Q: The target is a rubrerythrin family protein from Bacteroidota: MATGTKTRSNARSAQTEGLPNEKFQALFMAELKDIYWAEKHLYKFLQKIQKYISTHQLLMTVADHEAETAIHIERLEEVFALMDKKPSGQKCEAMAGLIHEAQDFIDDTDAMVRDAALIISLQKMEHYEIASYGSLRTLAAMMNKPRASDILGTTLLEEKDADSMLTNIAETSVNEEAVME

The starting binder is: TLIEELIRLIKLLKELIKELEEEDEEDGGGGDSRKRRQNRFIIRQLIKRLIRQIKYLIKKIKESQ

Predicted starting complex, target first:
Amino acid sequence: MATGTKTRSNARSAQTEGLPNEKFQALFMAELKDIYWAEKHLYKFLQKIQKYISTHQLLMTVADHEAETAIHIERLEEVFALMDKKPSGQKCEAMAGLIHEAQDFIDDTDAMVRDAALIISLQKMEHYEIASYGSLRTLAAMMNKPRASDILGTTLLEEKDADSMLTNIAETSVNEEAVME
Amino acid sequence: TLIEELIRLIKLLKELIKELEEEDEEDGGGGDSRKRRQNRFIIRQLIKRLIRQIKYLIKKIKESQ
């Protein structure tokens, strides 16, 4: 009659032991430490480069984004707290490489071409952050951490807006002036 | 500090508001009217972003008291 009652269909306990969730949490924490390091170093870089910027609109945009990046760092510290962890960074090789390349451009270019080179570098950094925050937001949602996901999503939108601002400056003022030199 | 950052942002906001007022006072007949419209757009976006950031810093300063 009903001999199929010993099916292995009920593995809910094994599924709820959190093996995939623990690996998602480890991935999330690794990426969180990575972006934390990246934001702290971007903050310092944004401060450093302002003296090299010739275009007023770019200077104001970078100064504004520096302040915004300080807020992003504070939000990341809130996300660490939501995960019951102390804030800590792990070296982000991608951001370190992007900063290194940007510093080389500062040394190698004329004032107007330098502004264009800085925009290129800054947009690469923004796109790295857009990818990172998008992934972190998704992972937080998958781990049922909706407050962390909301915080990360707020920063994601701000990074997309910063990238859009840089595109507008590049297409209207800085790149036109650099070509004329 | 948060207070130092707030002061810096208020100074930047004042500068941008002054620039926006200067752009709004221009005649409509300049040869760079598209460039002036784009400059006004950029300045307005920066002002909006600064206001949000200032509100956030004020909130954090109040919470630290």

A: All structures and binding outcomes here are computed predictions, not measurements.

Q: The first step is I43V, in the binder's second helix, where isoleucine grazes target Q57. Does it leave binding intact?

A: Yes, predicted binding is essentially untouched. Valine finds no lasting contact, so the isoleucine probably contributes little. The starting design remains the parent, the best so far, on which each step builds.

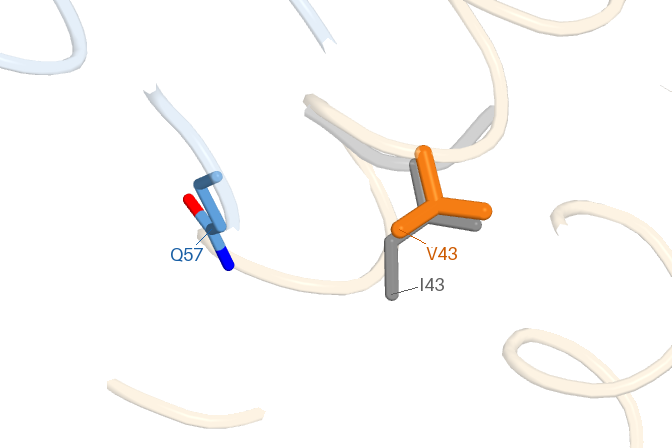
I43V beside target Q57, with the old side chain gray, the new one orange and target residues blue. The close-ups each come from a single predicted structure, whose polar contacts are dashed; the text follows the consensus of the predictions, so the two can differ.

Q: Next come L46N, R49H and Y56W. Binder L46 rests on target M60, T61, D64 and M165; R49 forms salt bridges with target D64, E68 and D161; Y56 lies against target I71. Does the binder become less sticky?

A: Yes, it is predicted to be less sticky, and the parent stays. No reliable pose emerges. Losing nonpolar packing and charge pairing could both matter, but no replacement is isolated.

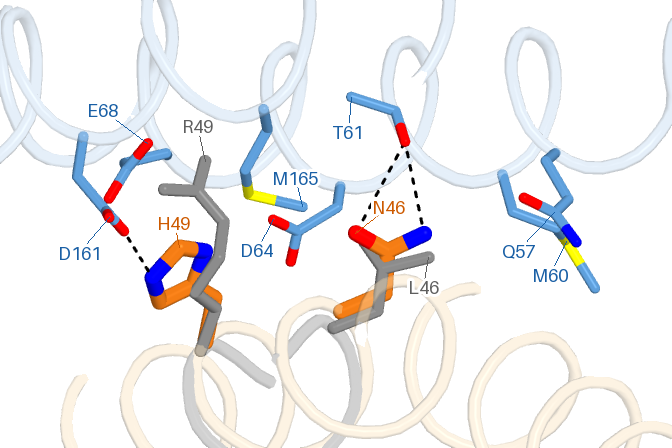
R49H and L46N with target M60, D64, E68, D161 and M165.

Q: Binder L12 packs against target M60 and A63, E19 hydrogen-bonds to target H56, and K60 brushes target E74. Is binding lower or higher after L12V, E19Y and K60H?

A: Lower, by prediction, so these are dropped. The binder's placement is uncertain, though the shorter valine may fail to reach target M60.

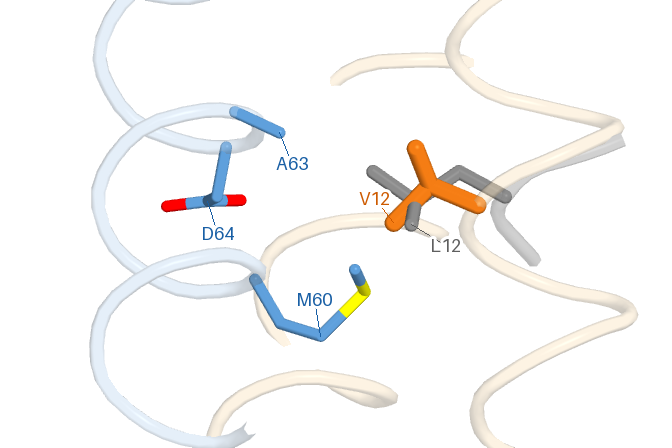
L12V with target M60, A63 and D64.

Q: Binder N39 skims target Q57, and I42 sits on target M165. Do N39E and I42F leave binding intact?

A: Yes, and they improve predicted binding, making a new parent. F42 packs against target Q57, M165 and I169, while E39 still only skims Q57. The ring plausibly covers more nonpolar surface, although its effect is not separated from the glutamate's.

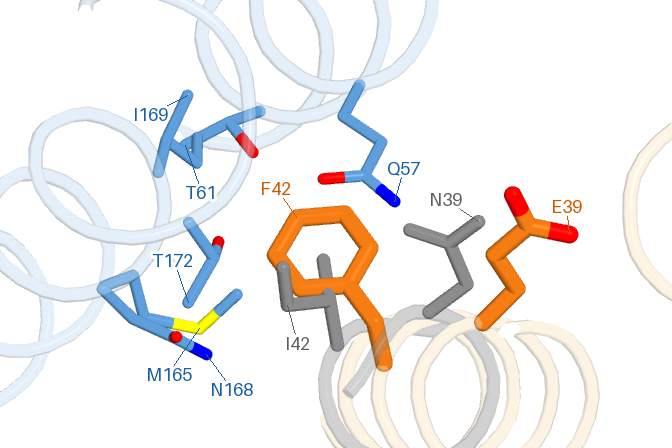
I42F and N39E with target Q57, M165 and I169.

Q: Binder L50, in the second helix, just reaches target D64. Does L50P make the binder less sticky?

A: No, it is predicted to become much stickier, and P50 is kept. Proline also hardly meets D64. Elsewhere, binder L12 gains packing on target D64 and binder Q53 a hydrogen bond to target E68, while binder R49 loses some packing. Proline usually disrupts helices and might shift this one, but the contacts do not explain so large a gain.

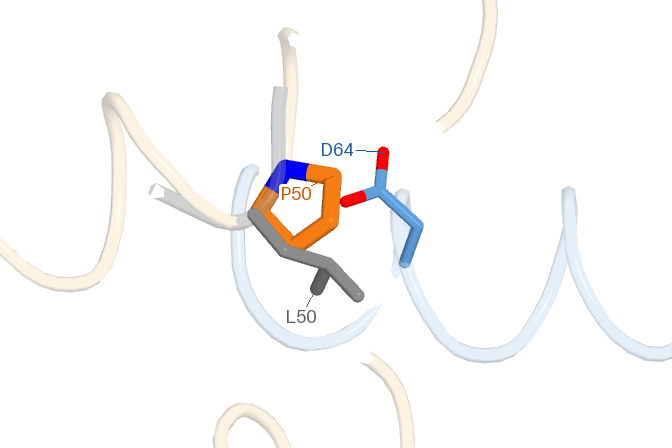
L50P beside target D64.

Q: Binder E15 grazes target H56, and R52 grazes target E68. Binder Q53 hydrogen-bonds to target D64 and E68 and packs against E68 and I71. Is binding lower or higher after E15I, R52H and Q53R?

A: Far lower in the prediction, so the parent stands. There is no trustworthy pose to explain it. Arginine may fit position 53 poorly despite the nearby acids, or the other replacements may be responsible.

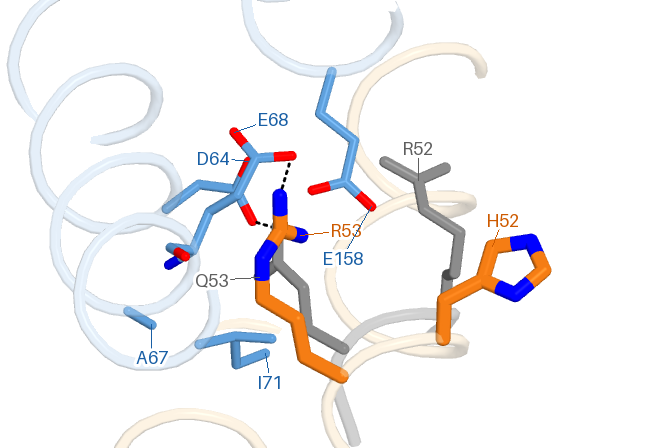
Q53R and R52H with target D64, E68 and I71.

Q: Binder E25 has no stable contact, Q45 leans on target M165, and L57 on target I71. Do E25R, Q45R and L57I leave binding intact?

A: Yes, and modelled binding improves; all three enter the parent. R45 keeps the M165 contact and adds a salt bridge to target D161 and a hydrogen bond to target S164. I57 still meets I71, and R25 stays unengaged. R45, with its long stem and charged tip, is the likeliest contributor, though it is not tested alone.

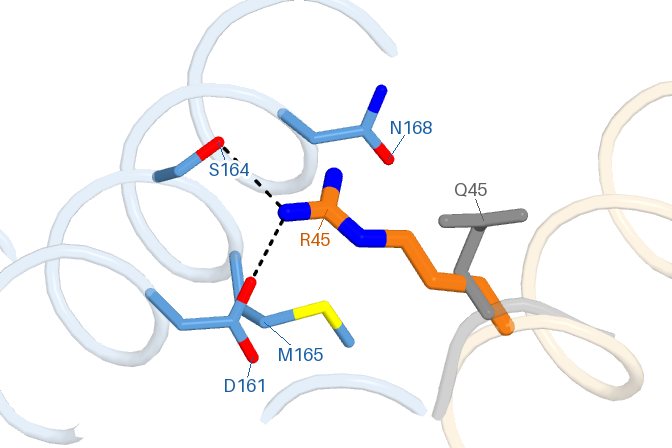
Q45R with target D161, S164 and M165.

Q: Binder K35 has no lasting contact, E39 brushes target Q57, and Q53 engages target D64, E68 and I71. With K35H, E39N and Q53Y, is the binder less sticky?

A: Yes, much less sticky by prediction, and the set is discarded. No dependable pose appears. A rigid tyrosine may crowd the space where glutamine hydrogen-bonds, but the cause is unresolved.

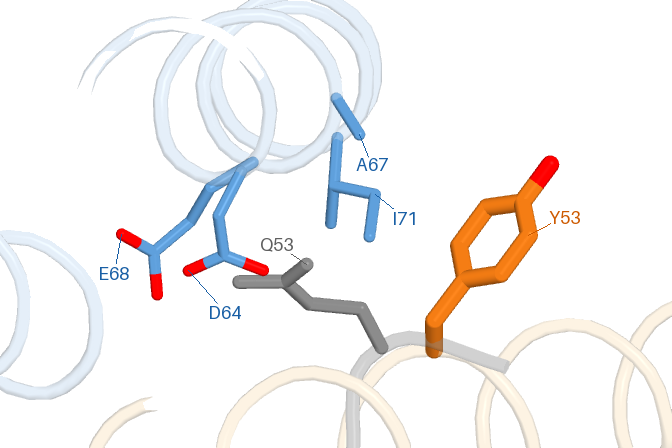
Q53Y with target D64, A67, E68 and I71.

Q: Is binding lower or higher after E39Q alone, at that light contact with target Q57?

A: Neither; it is predicted to be essentially the same, and the parent keeps E39. Glutamine hydrogen-bonds to Q57, perhaps gaining little because such bonds compete with water.

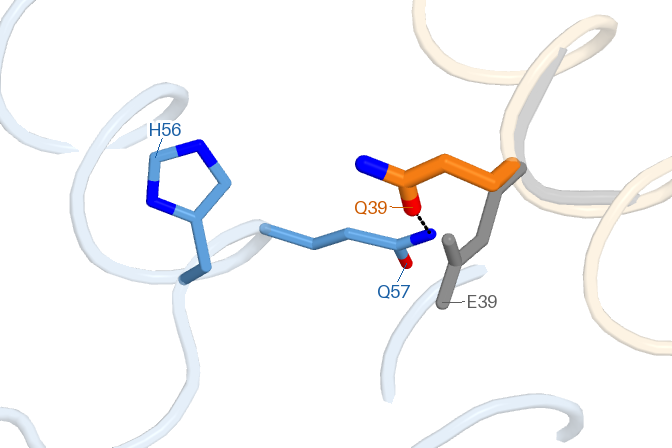
E39Q with target H56 and Q57.

Q: Binder L12, in the first helix, lies against target M60 and D64. Does L12R leave binding intact?

A: No, it severely impairs predicted binding, so leucine stays. The variant cannot be placed reliably. Nonpolar packing against M60 probably matters more here than a possible charge pair with D64.

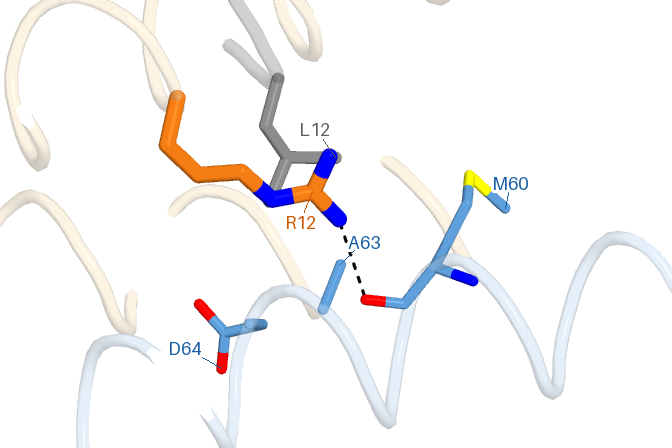
L12R with target M60, A63 and D64.

Q: Binder L9 touches target A67, and F42 covers target Q57, M165 and I169. Do L9F and F42A make the binder less sticky?

A: Yes, far less sticky in the model, and neither is kept. The pose is uncertain. Alanine would give up the ring's packing, and phenylalanine might crowd position 9; either could explain the loss.

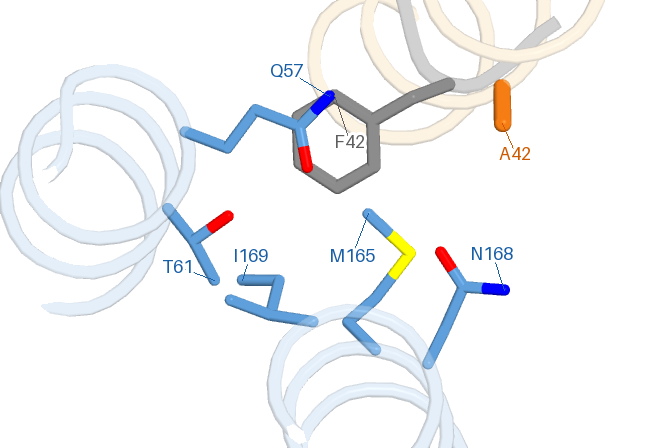
F42A laid onto the parent's pose, with target Q57, M165 and I169.

Q: Binder E39 skims target Q57, while L46 nestles among target M60, D64 and M165. Is binding lower or higher after E39K and L46V?

A: Predicted binding is far lower, leaving the parent unchanged. K39 has no steady partner, and V46 retains only target M165. Valine seems too short to span the site, though the charge reversal may contribute.

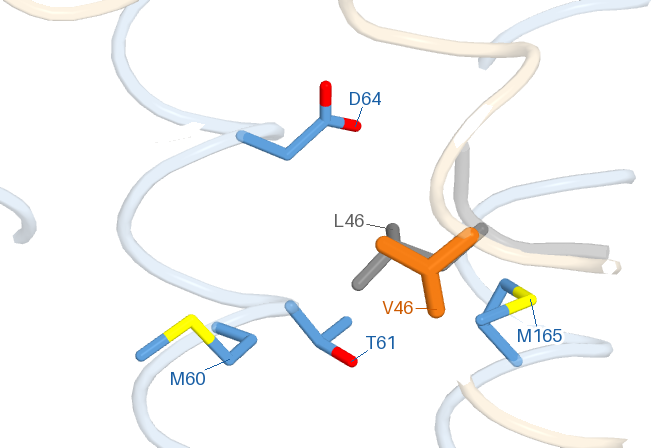
L46V with target M60, T61, D64 and M165.

Q: L46Y replaces that same leucine, and Q53Y the glutamine bonded to target D64 and E68. Does the pair leave binding intact?

A: No, computed binding suffers greatly, and the parent stays. No convincing pose forms. Tyrosine may be too bulky at either position.

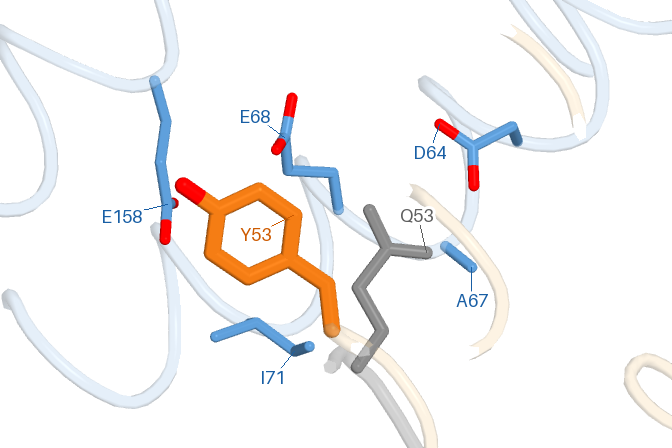
Q53Y laid onto the parent's pose, with target D64, E68 and I71.

Q: Binder E15 now has no persistent target contact. Does E15Q make the binder less sticky?

A: No, it is predicted to be about equally sticky, and the replacement is not adopted. Q15 packs against target M60 while binder L2 loses contact with target E74, apparently with little net effect.

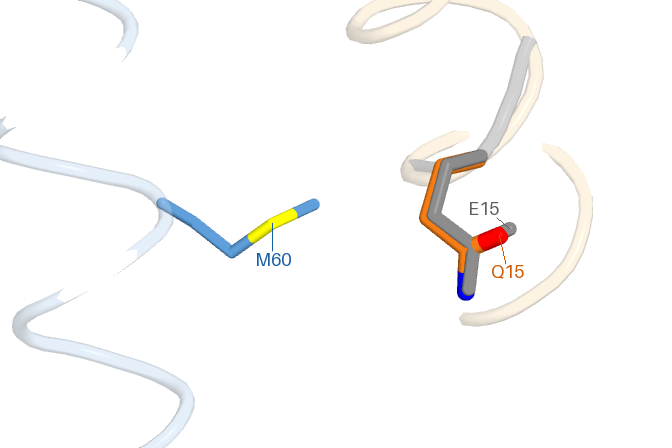
E15Q beside target M60.

Q: Binder L46 still meets target M60, D64 and M165. Is binding lower or higher after L46T alone?

A: Far lower, as modelled, so L46 remains. Threonine reaches only M165, and binder F42 loses its own contact with that methionine. Together with the valine, asparagine and tyrosine variants, this suggests that the site suits leucine's size and nonpolar character.

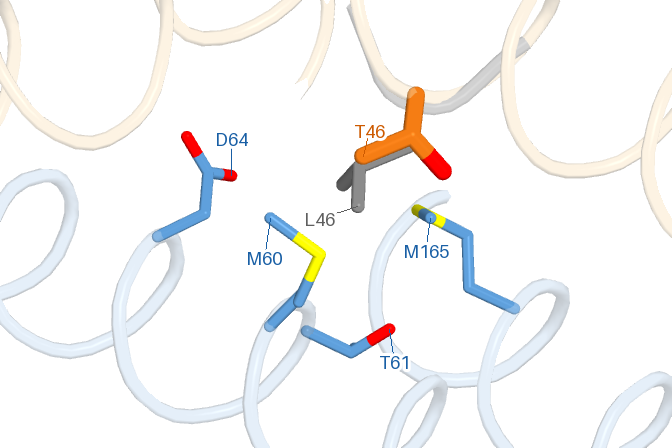
L46T with target M60, T61, D64 and M165.

Q: Binder G31 and I43 lack steady contacts, while Q53 hydrogen-bonds to target D64 and E68 and rests against E68 and I71. Do G31E, I43Y and Q53M leave binding intact?

A: Yes, and predicted binding improves, so all three are kept. Y43 packs against target H56 and Q57 and hydrogen-bonds to the Q57 backbone. M53 lies along target D64, A67, E68 and I71, while E31 has no stable partner. In the first helix, binder L2 and L6 gain contact with target A67, and L9 with target M60.

Flexible, uncharged methionine may fit where arginine and tyrosine do not, and Y43 may reach surface that isoleucine and valine miss. Their separate contributions are unknown.

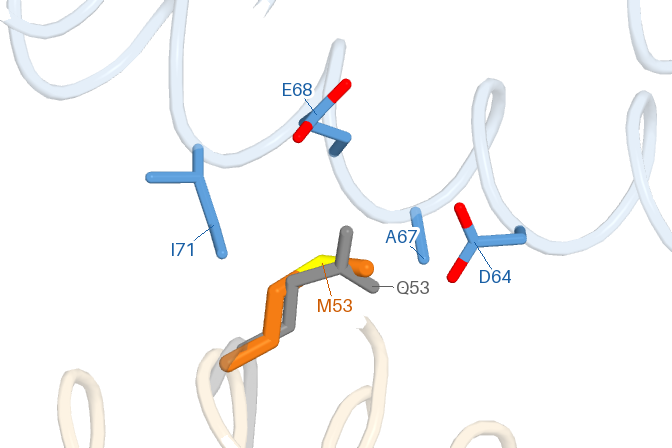
Q53M with target D64, A67, E68 and I71.

Q: Which design is best overall?

A: The one carrying E25R, G31E, N39E, I42F, I43Y, Q45R, L50P, Q53M and L57I, which is predicted to bind far better than the start: TLIEELIRLIKLLKELIKELEEEDREDGGGEDSRKRRQERFFYRRLIKRPIRMIKYIIKKIKESQ

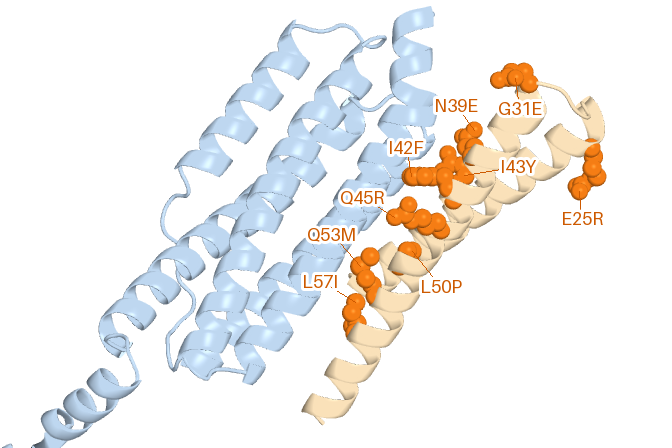
The final complex, with the target pale blue, the binder pale orange and side chains that differ from the start as orange spheres.

Q: What does this target want from a binder?

A: The predictions favor nonpolar packing around target M60 and M165, most clearly from leucines at binder positions 12 and 46. They also strongly favor P50, for unclear reasons.

With less certainty, since these replacements come in groups, they favor aromatic rings at 42 and 43, facing target I169 and H56 respectively, and arginines at 45 and 49 for the acidic patch of target D64, E68 and D161. The same goes for methionine at 53, which joins binder Y56 and I57 around target I71.

They argue against arginine at 12 and threonine at 46. More tentatively, they disfavor other departures from L46, trimming F42, and arginine or tyrosine at 53.